# A nanobody against an alphaproteobacterial RNA-binding protein

The starting design is a 120-residue nanobody that sits against the strands and loops of an RNA-binding protein from Alphaproteobacteria. Every structure and binding effect described here comes from computation, with nothing measured in an experiment.

Target sequence: MSDRLRLDKWLWHARFFKTRGLAQDIIQSGRMRVNGDKIHKSSREIGKGDVLTFPQADRVRVIRVIGIPLRRGSAPEAQIHYEDLDPIPSRMPEDPDAVSFPPPDA

Starting nanobody: QVQLQESGGGLVQAGGSLRLSCAASGSISGVIFMGWYRQAPGKQRELVAAISRSGSTIYANSVKGRFTISRDNAANTVYLQMNSLKPEDTAVYYCNVQQPGPGLLVDDYWGQGTQVTVSS

Residues are numbered sequentially along each chain, without an antibody numbering scheme. In CDR1, Ile32 rests on the target's Val60 and Val62, and Phe33 on Val62. CDR2 lies along the target's Leu85, and its Arg53 forms a salt bridge with Asp86. In CDR3, Leu104 covers the target's Pro55, Asp58 and Arg59, Leu105 leans on Arg31, and both Val106 and Asp108 engage Arg33.

Each mutant is made from the best design so far, the incumbent, and compared with it. Mutations are always in the nanobody.

## CDR2 and the target's Asp86

Changing Arg53 to Lys leaves predicted binding about the same. Lysine keeps the positive charge but only grazes the target's Asp86, so the salt bridge goes. Ser52 also loses its hydrogen bond to the backbone of the target's Leu85, and Ile58 its contact with that residue. These losses cost surprisingly little, and the starting design remains the incumbent.

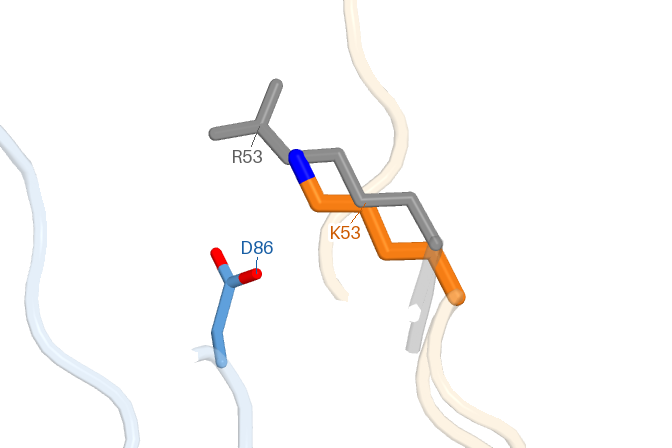
Arg53 to Lys beside the target's Asp86, with the old side chain in gray, the new one in orange and target residues in blue. Dashes in these pictures mark polar contacts in a single prediction; a bond that most other predictions lack is treated as absent in the text.

Arg53 to His also scores level with the incumbent. Histidine makes no lasting contact, and the same links to Leu85 disappear. Elsewhere, Ile32 reaches the target's Thr53 and Gln98 hydrogen-bonds to its Arg33, which may compensate. Arg53 stays, though its salt bridge looks dispensable in this design.

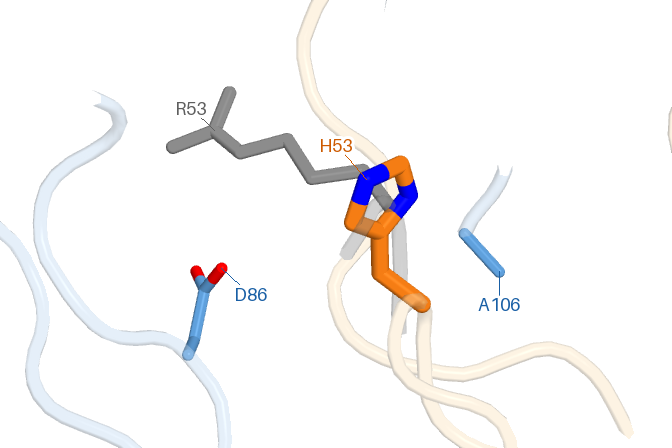
Arg53 to His, shown with the target's Asp86 and Ala106.

A mutant combining Ser54 to Arg, Ile58 to Val, Gln99 to Phe and Leu105 to Trp is predicted to bind better. Ser54 donated a hydrogen bond to the backbone of the target's Leu85. The longer arginine instead pairs with Asp86, hydrogen-bonds to the backbone of Pro87 and lies against Pro87 and Pro89.

Val58 keeps the target's Val51 while trading Leu85 for Arg64, and the broad ring of Trp105 covers Gly30 as well as Arg31. Position 99 has no stable contact before or after. The credit cannot be divided, and all four mutations enter the new incumbent.

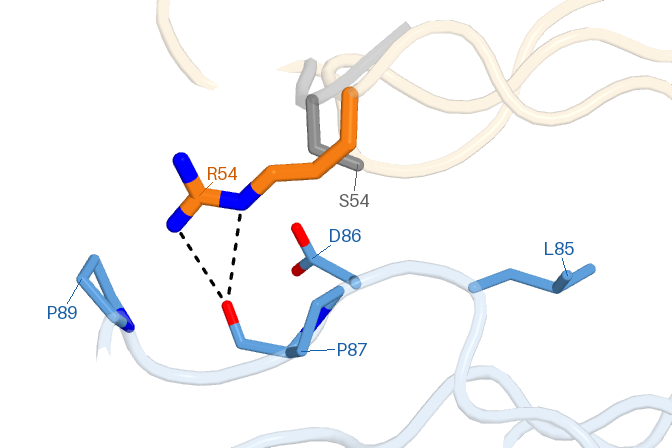
Ser54 to Arg, with the target's Leu85, Asp86, Pro87 and Pro89.

## The strand surface and its edges

Arg53 to Met with Val106 to Leu is predicted to bind more weakly. Uncharged methionine gives up the salt bridge and hardly reaches the target's Asp86. Leu106 keeps valine's backbone hydrogen bond to Arg33 and its packing on Arg33 and Val60, and adds Thr53. Earlier replacements of Arg53 were neutral, so the lost charge is not necessarily the cause. Neither mutation is kept.

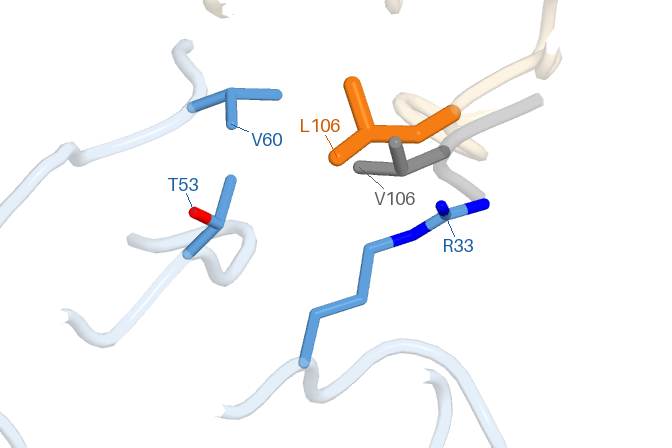
Val106 to Leu near the target's Arg33, Thr53 and Val60, with the old binder laid onto the new pose.

Ser56 to Tyr together with Gln98 to Lys scores far below the incumbent and is discarded. Ser56 sat against the target's Leu85, while Gln98 brushed Arg33, Gly36 and Thr53. The mutant has no reliably modelled binding position, so its contacts are unknown. A large ring might crowd Leu85, or lysine might be repelled by Arg33.

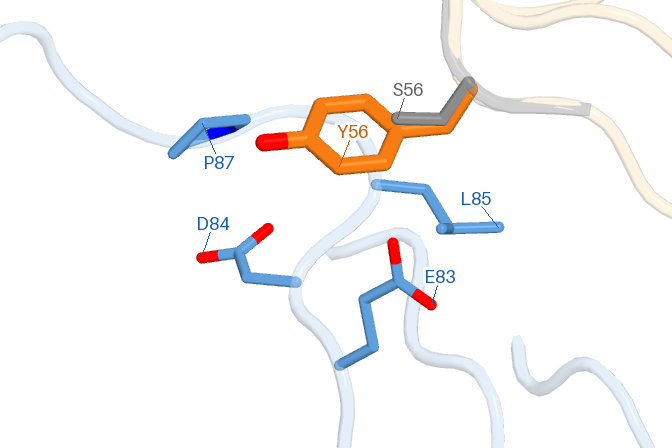
Ser56 to Tyr, laid onto the earlier design's pose, with the target's Glu83, Asp84, Leu85 and Pro87.

Pairing Phe33 to Leu with Gly55 to Arg is predicted to boost binding. The smaller leucine stays on the target's Val62 but releases Val51, and position 55 has no consistent contact as either residue. The nanobody shifts, bringing framework Leu47 onto Val51 and letting Gln98 hydrogen-bond to Thr53. Its Tyr37 exchanges a hydrogen bond to the backbone of Asn35 for packing on Gly36. The benefit may lie in this reseating, and the pair is carried forward.

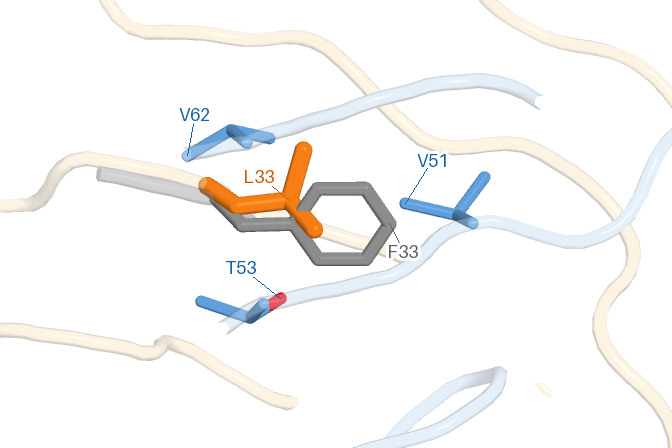
Phe33 to Leu near the target's Val51, Thr53 and Val62, with the old binder laid onto the new pose.

## The loops around the target's Val60

Arg54 to Phe plus Leu104 to Phe is computed to be strongly unfavorable. Phe54 still meets the target's Asp86 and Pro87, but it misses Pro89 and offers no charge, and neighboring Arg53 stops packing on Asp86. Leu104 touched Pro55, Asp58, Arg59 and Val60, whereas phenylalanine keeps only Asp58 and Arg59. A flat ring may suit this hollow less well than a branched chain. Both mutations are dropped.

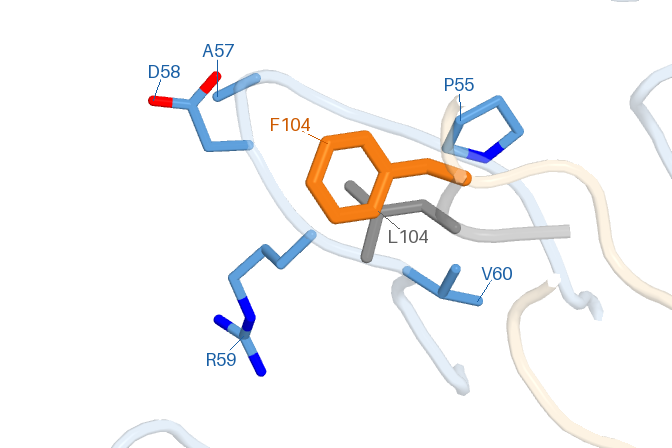
Leu104 to Phe, with the target's Pro55, Ala57, Asp58, Arg59 and Val60.

With Phe99 to Glu and Trp105 to Phe, the nanobody is predicted to bind much worse. Phe105 covers the target's Gly30 and Arg31 as tryptophan did, and position 99 still has no persistent partner. Tyr37 and Arg54 even regain hydrogen bonds to the target's backbone. The contacts do not explain the decline, and the incumbent stands.

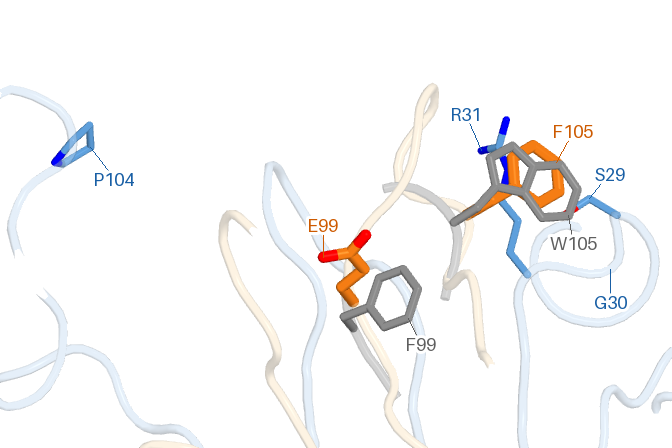
Trp105 to Phe and Phe99 to Glu, with the target's Ser29, Gly30, Arg31 and Pro104.

Making Ile32 to Arg, Arg53 to Lys, Arg54 to Val and Val106 to Trp together is predicted to diminish binding sharply. No trustworthy arrangement of the complex emerges. Ile32 and Val106 both rested on the target's Val60, where a charge or a bulky ring could be hard to accommodate, and both arginines touched Asp86. No single cause can be picked out, and the set is rejected.

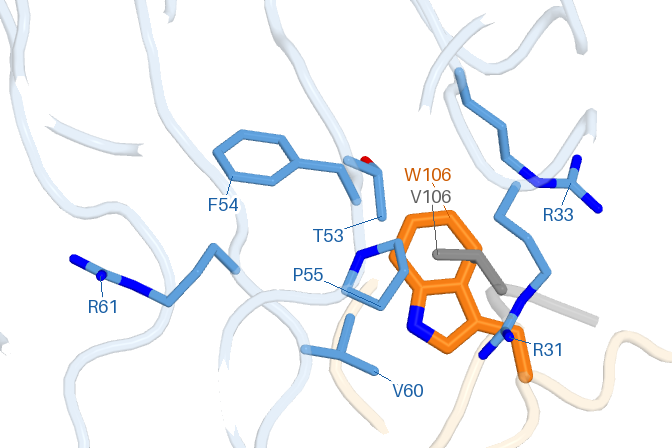
Val106 to Trp, with target residues including Arg31, Arg33, Thr53 and Val60.

Ile32 to Tyr with Ser52 to Glu also scores well below the incumbent and is set aside. Tyrosine retains isoleucine's contacts with the target's Val60 and Val62. Glu52 still touches Leu85, but it loses serine's hydrogen bond to that backbone and puts a negative charge near Asp86, a plausible source of repulsion. Arg54 also comes off Asp86, and Pro100 off Val60.

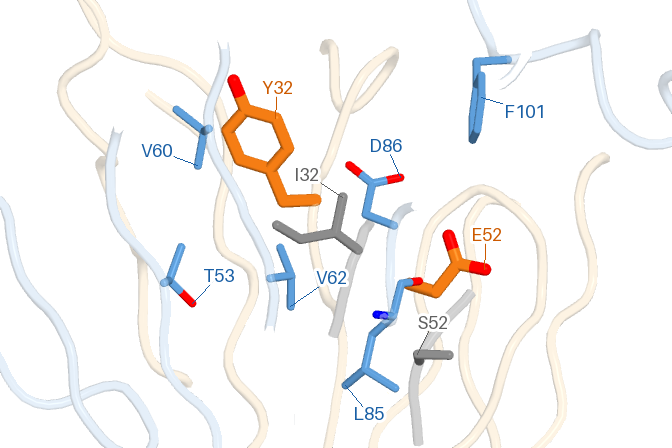
Ile32 to Tyr and Ser52 to Glu, with target residues including Val60, Val62, Leu85 and Asp86.

## Side chains facing the target's Leu85 and Arg33

Ser56 to Ile combined with Val106 to Ile is predicted to bind more tightly. Ile56 extends serine's contact with the target's Leu85 to Pro87, a nonpolar patch suited to a hydrocarbon side chain. Ile106 keeps the backbone hydrogen bond to Arg33 and the packing on Arg33, Thr53 and Val60 that valine has by this stage.

The nanobody moves again: framework Trp110 reaches the target's Gly36, Pro100 leaves Val60, and Asp108 no longer packs on Arg33, though their salt bridge survives. Either isoleucine could be responsible, and both join the incumbent.

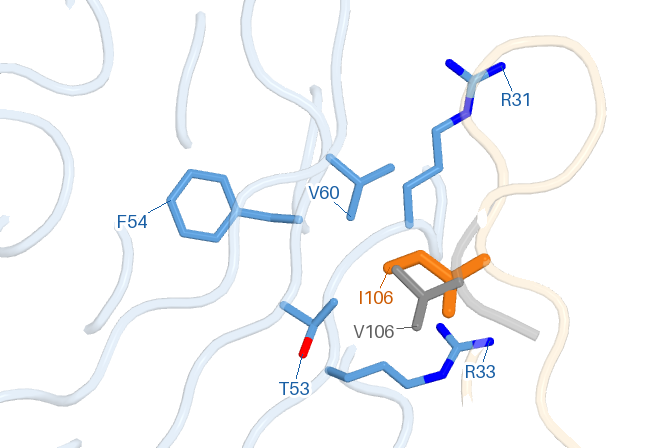
Val106 to Ile, with the target's Arg31, Arg33, Thr53, Phe54 and Val60.

On its own, Ser52 to Gly is predicted to bind worse. Without a side chain, the residue loses its hydrogen bond to the backbone of the target's Leu85 and most of its packing there. Arg54 trades contact with Asp86 for a hydrogen bond to the backbone of Pro87. Serine is retained, and its small hydroxyl group seems to help hold CDR2 in place.

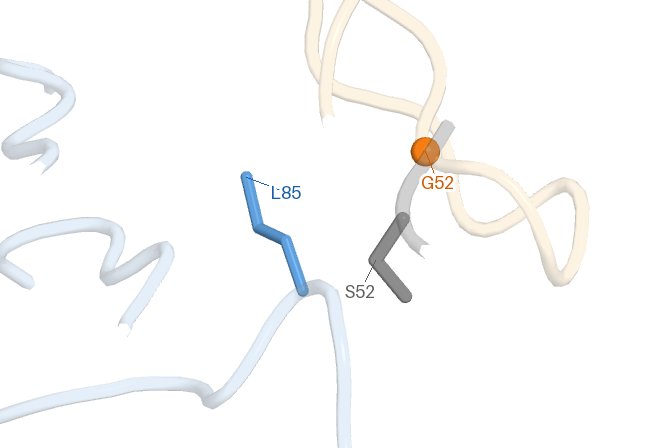
Ser52 to Gly beside the target's Leu85.

Ile106 to Arg is computed to be highly unfavorable. Arginine still lies against the target's Arg33, Thr53 and Val60, but the backbone hydrogen bond to Arg33 is gone and positive charges now sit side by side. Repulsion and the lost bond probably outweigh the preserved packing, so isoleucine stays.

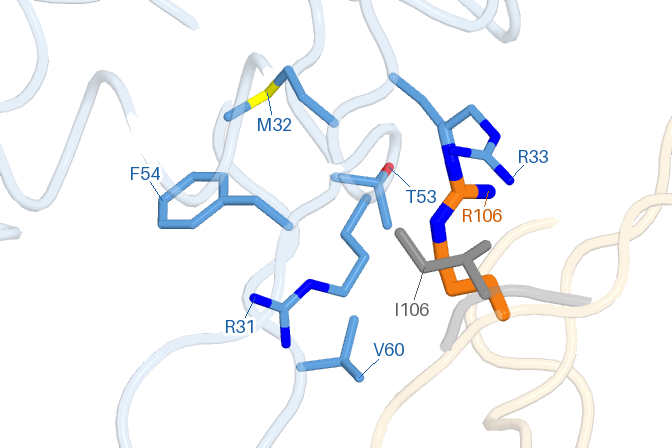
Ile106 to Arg, with target residues including Arg31, Arg33, Thr53 and Val60.

A mutant carrying Ile32 to Met, Val58 to Leu, Pro100 to Lys and Leu104 to Ser is predicted to bind far more weakly. Its placement is too uncertain to yield contacts. In the incumbent, Ile32 rests on the target's Val60 and Val62, Val58 on Arg64 and Leu85, and Pro100 just skims Val60. Serine would remove much of Leu104's nonpolar bulk from the Pro55 hollow, and losing proline could loosen CDR3, but neither idea is tested separately. None of these mutations is kept.

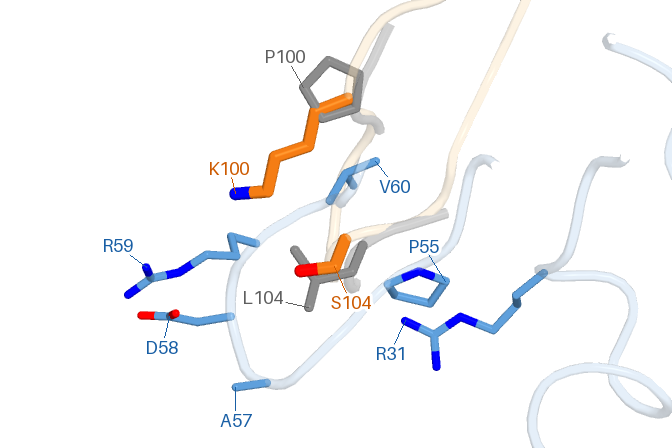
Leu104 to Ser and Pro100 to Lys, with target residues including Pro55, Asp58, Arg59 and Val60.

## The flanks of CDR3 and CDR1

Gly103 to Lys makes no appreciable difference to predicted binding. This residue hydrogen-bonds to the target's Arg31 through its backbone, which lysine does equally well, and the added side chain finds no partner. The incumbent keeps glycine.

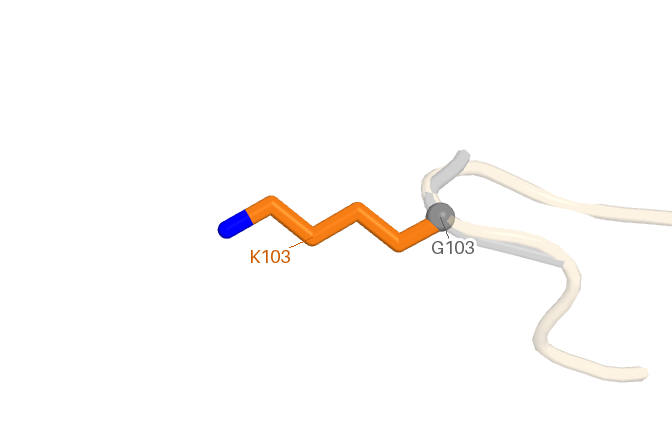
Gly103 to Lys, with no target residue close enough to be drawn.

Changing Asp108 to Phe is predicted to diminish binding greatly. The ring packs on the target's Arg33 and Gly36 but cannot replace the salt bridge to Arg33. In the framework, Tyr37 leaves Gly36, Leu47 leaves Asn35 and Val51, and Lys64 approaches the target's like-charged Arg64. Aspartate is kept, since its charge pairing appears to help seat this whole side.

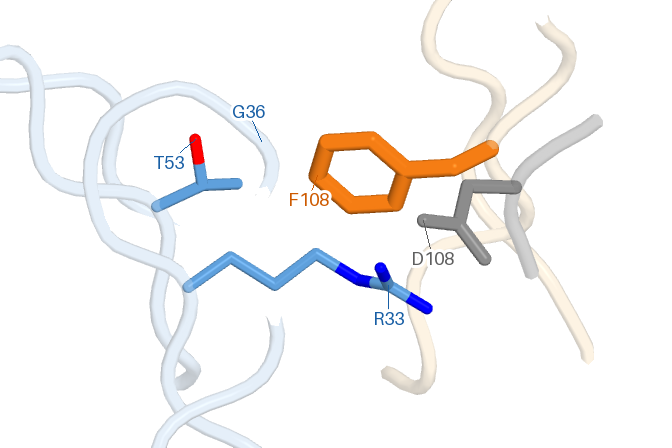
Asp108 to Phe, with the target's Arg33, Gly36 and Thr53.

Met34 to Ala scores above the incumbent and replaces it. Neither residue makes sustained contact with the target, and the only new proximity is between the nanobody's Lys64 and the target's Arg64, both positive. The contacts leave the gain unexplained, though a smaller side chain could alter how CDR1 settles.

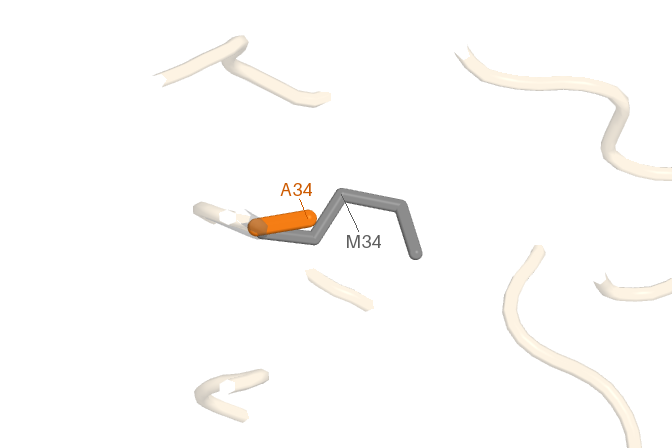
Met34 to Ala, with no target residue near enough to be drawn.

## What this target wants

The Ala34 mutant is the best design overall. It is predicted to bind far better than the start, with a confidently modelled interface. It carries Leu33, Ala34, Arg54, Arg55, Ile56, Val58, Phe99, Trp105 and Ile106.

Final nanobody: QVQLQESGGGLVQAGGSLRLSCAASGSISGVILAGWYRQAPGKQRELVAAISRRRITVYANSVKGRFTISRDNAANTVYLQMNSLKPEDTAVYYCNVQFPGPGLWIDDYWGQGTQVTVSS

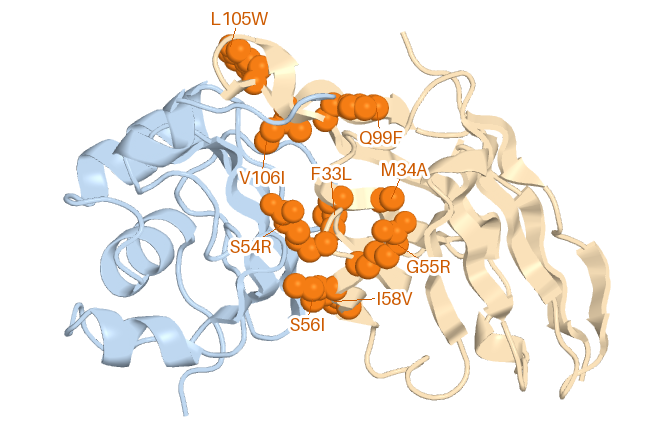
The final complex, with the target in pale blue, the nanobody in pale orange and side chains that differ from the start as orange spheres.

The predictions favor branched, nonpolar side chains over the target's strands: Ile32 and Leu33 at Val62, Leu104 between Pro55 and Val60, and Ile106 on Thr53 and Val60. Along the target's Leu85 to Pro89, they favor a small hydrogen-bonding Ser52, nonpolar Ile56 and Val58, and arginines at 53 and 54 facing Asp86, although Arg53 was replaceable early on. Trp105 covers the target's Arg31, while the framework rests on Asn35, Gly36 and Val51 and pairs its Arg45 with Asp37. Many of these preferences rest on grouped mutations and are tentative.

Single mutations give the firmest guidance. The predictions favor keeping Ser52's hydroxyl, giving the target's Arg33 both an acidic partner at 108 and a backbone hydrogen bond from 106, and using alanine over methionine at 34. They argue against a positive charge at 106 and a ring in place of Asp108 and, less directly, against an acid at 52 or a ring or small polar residue at 104.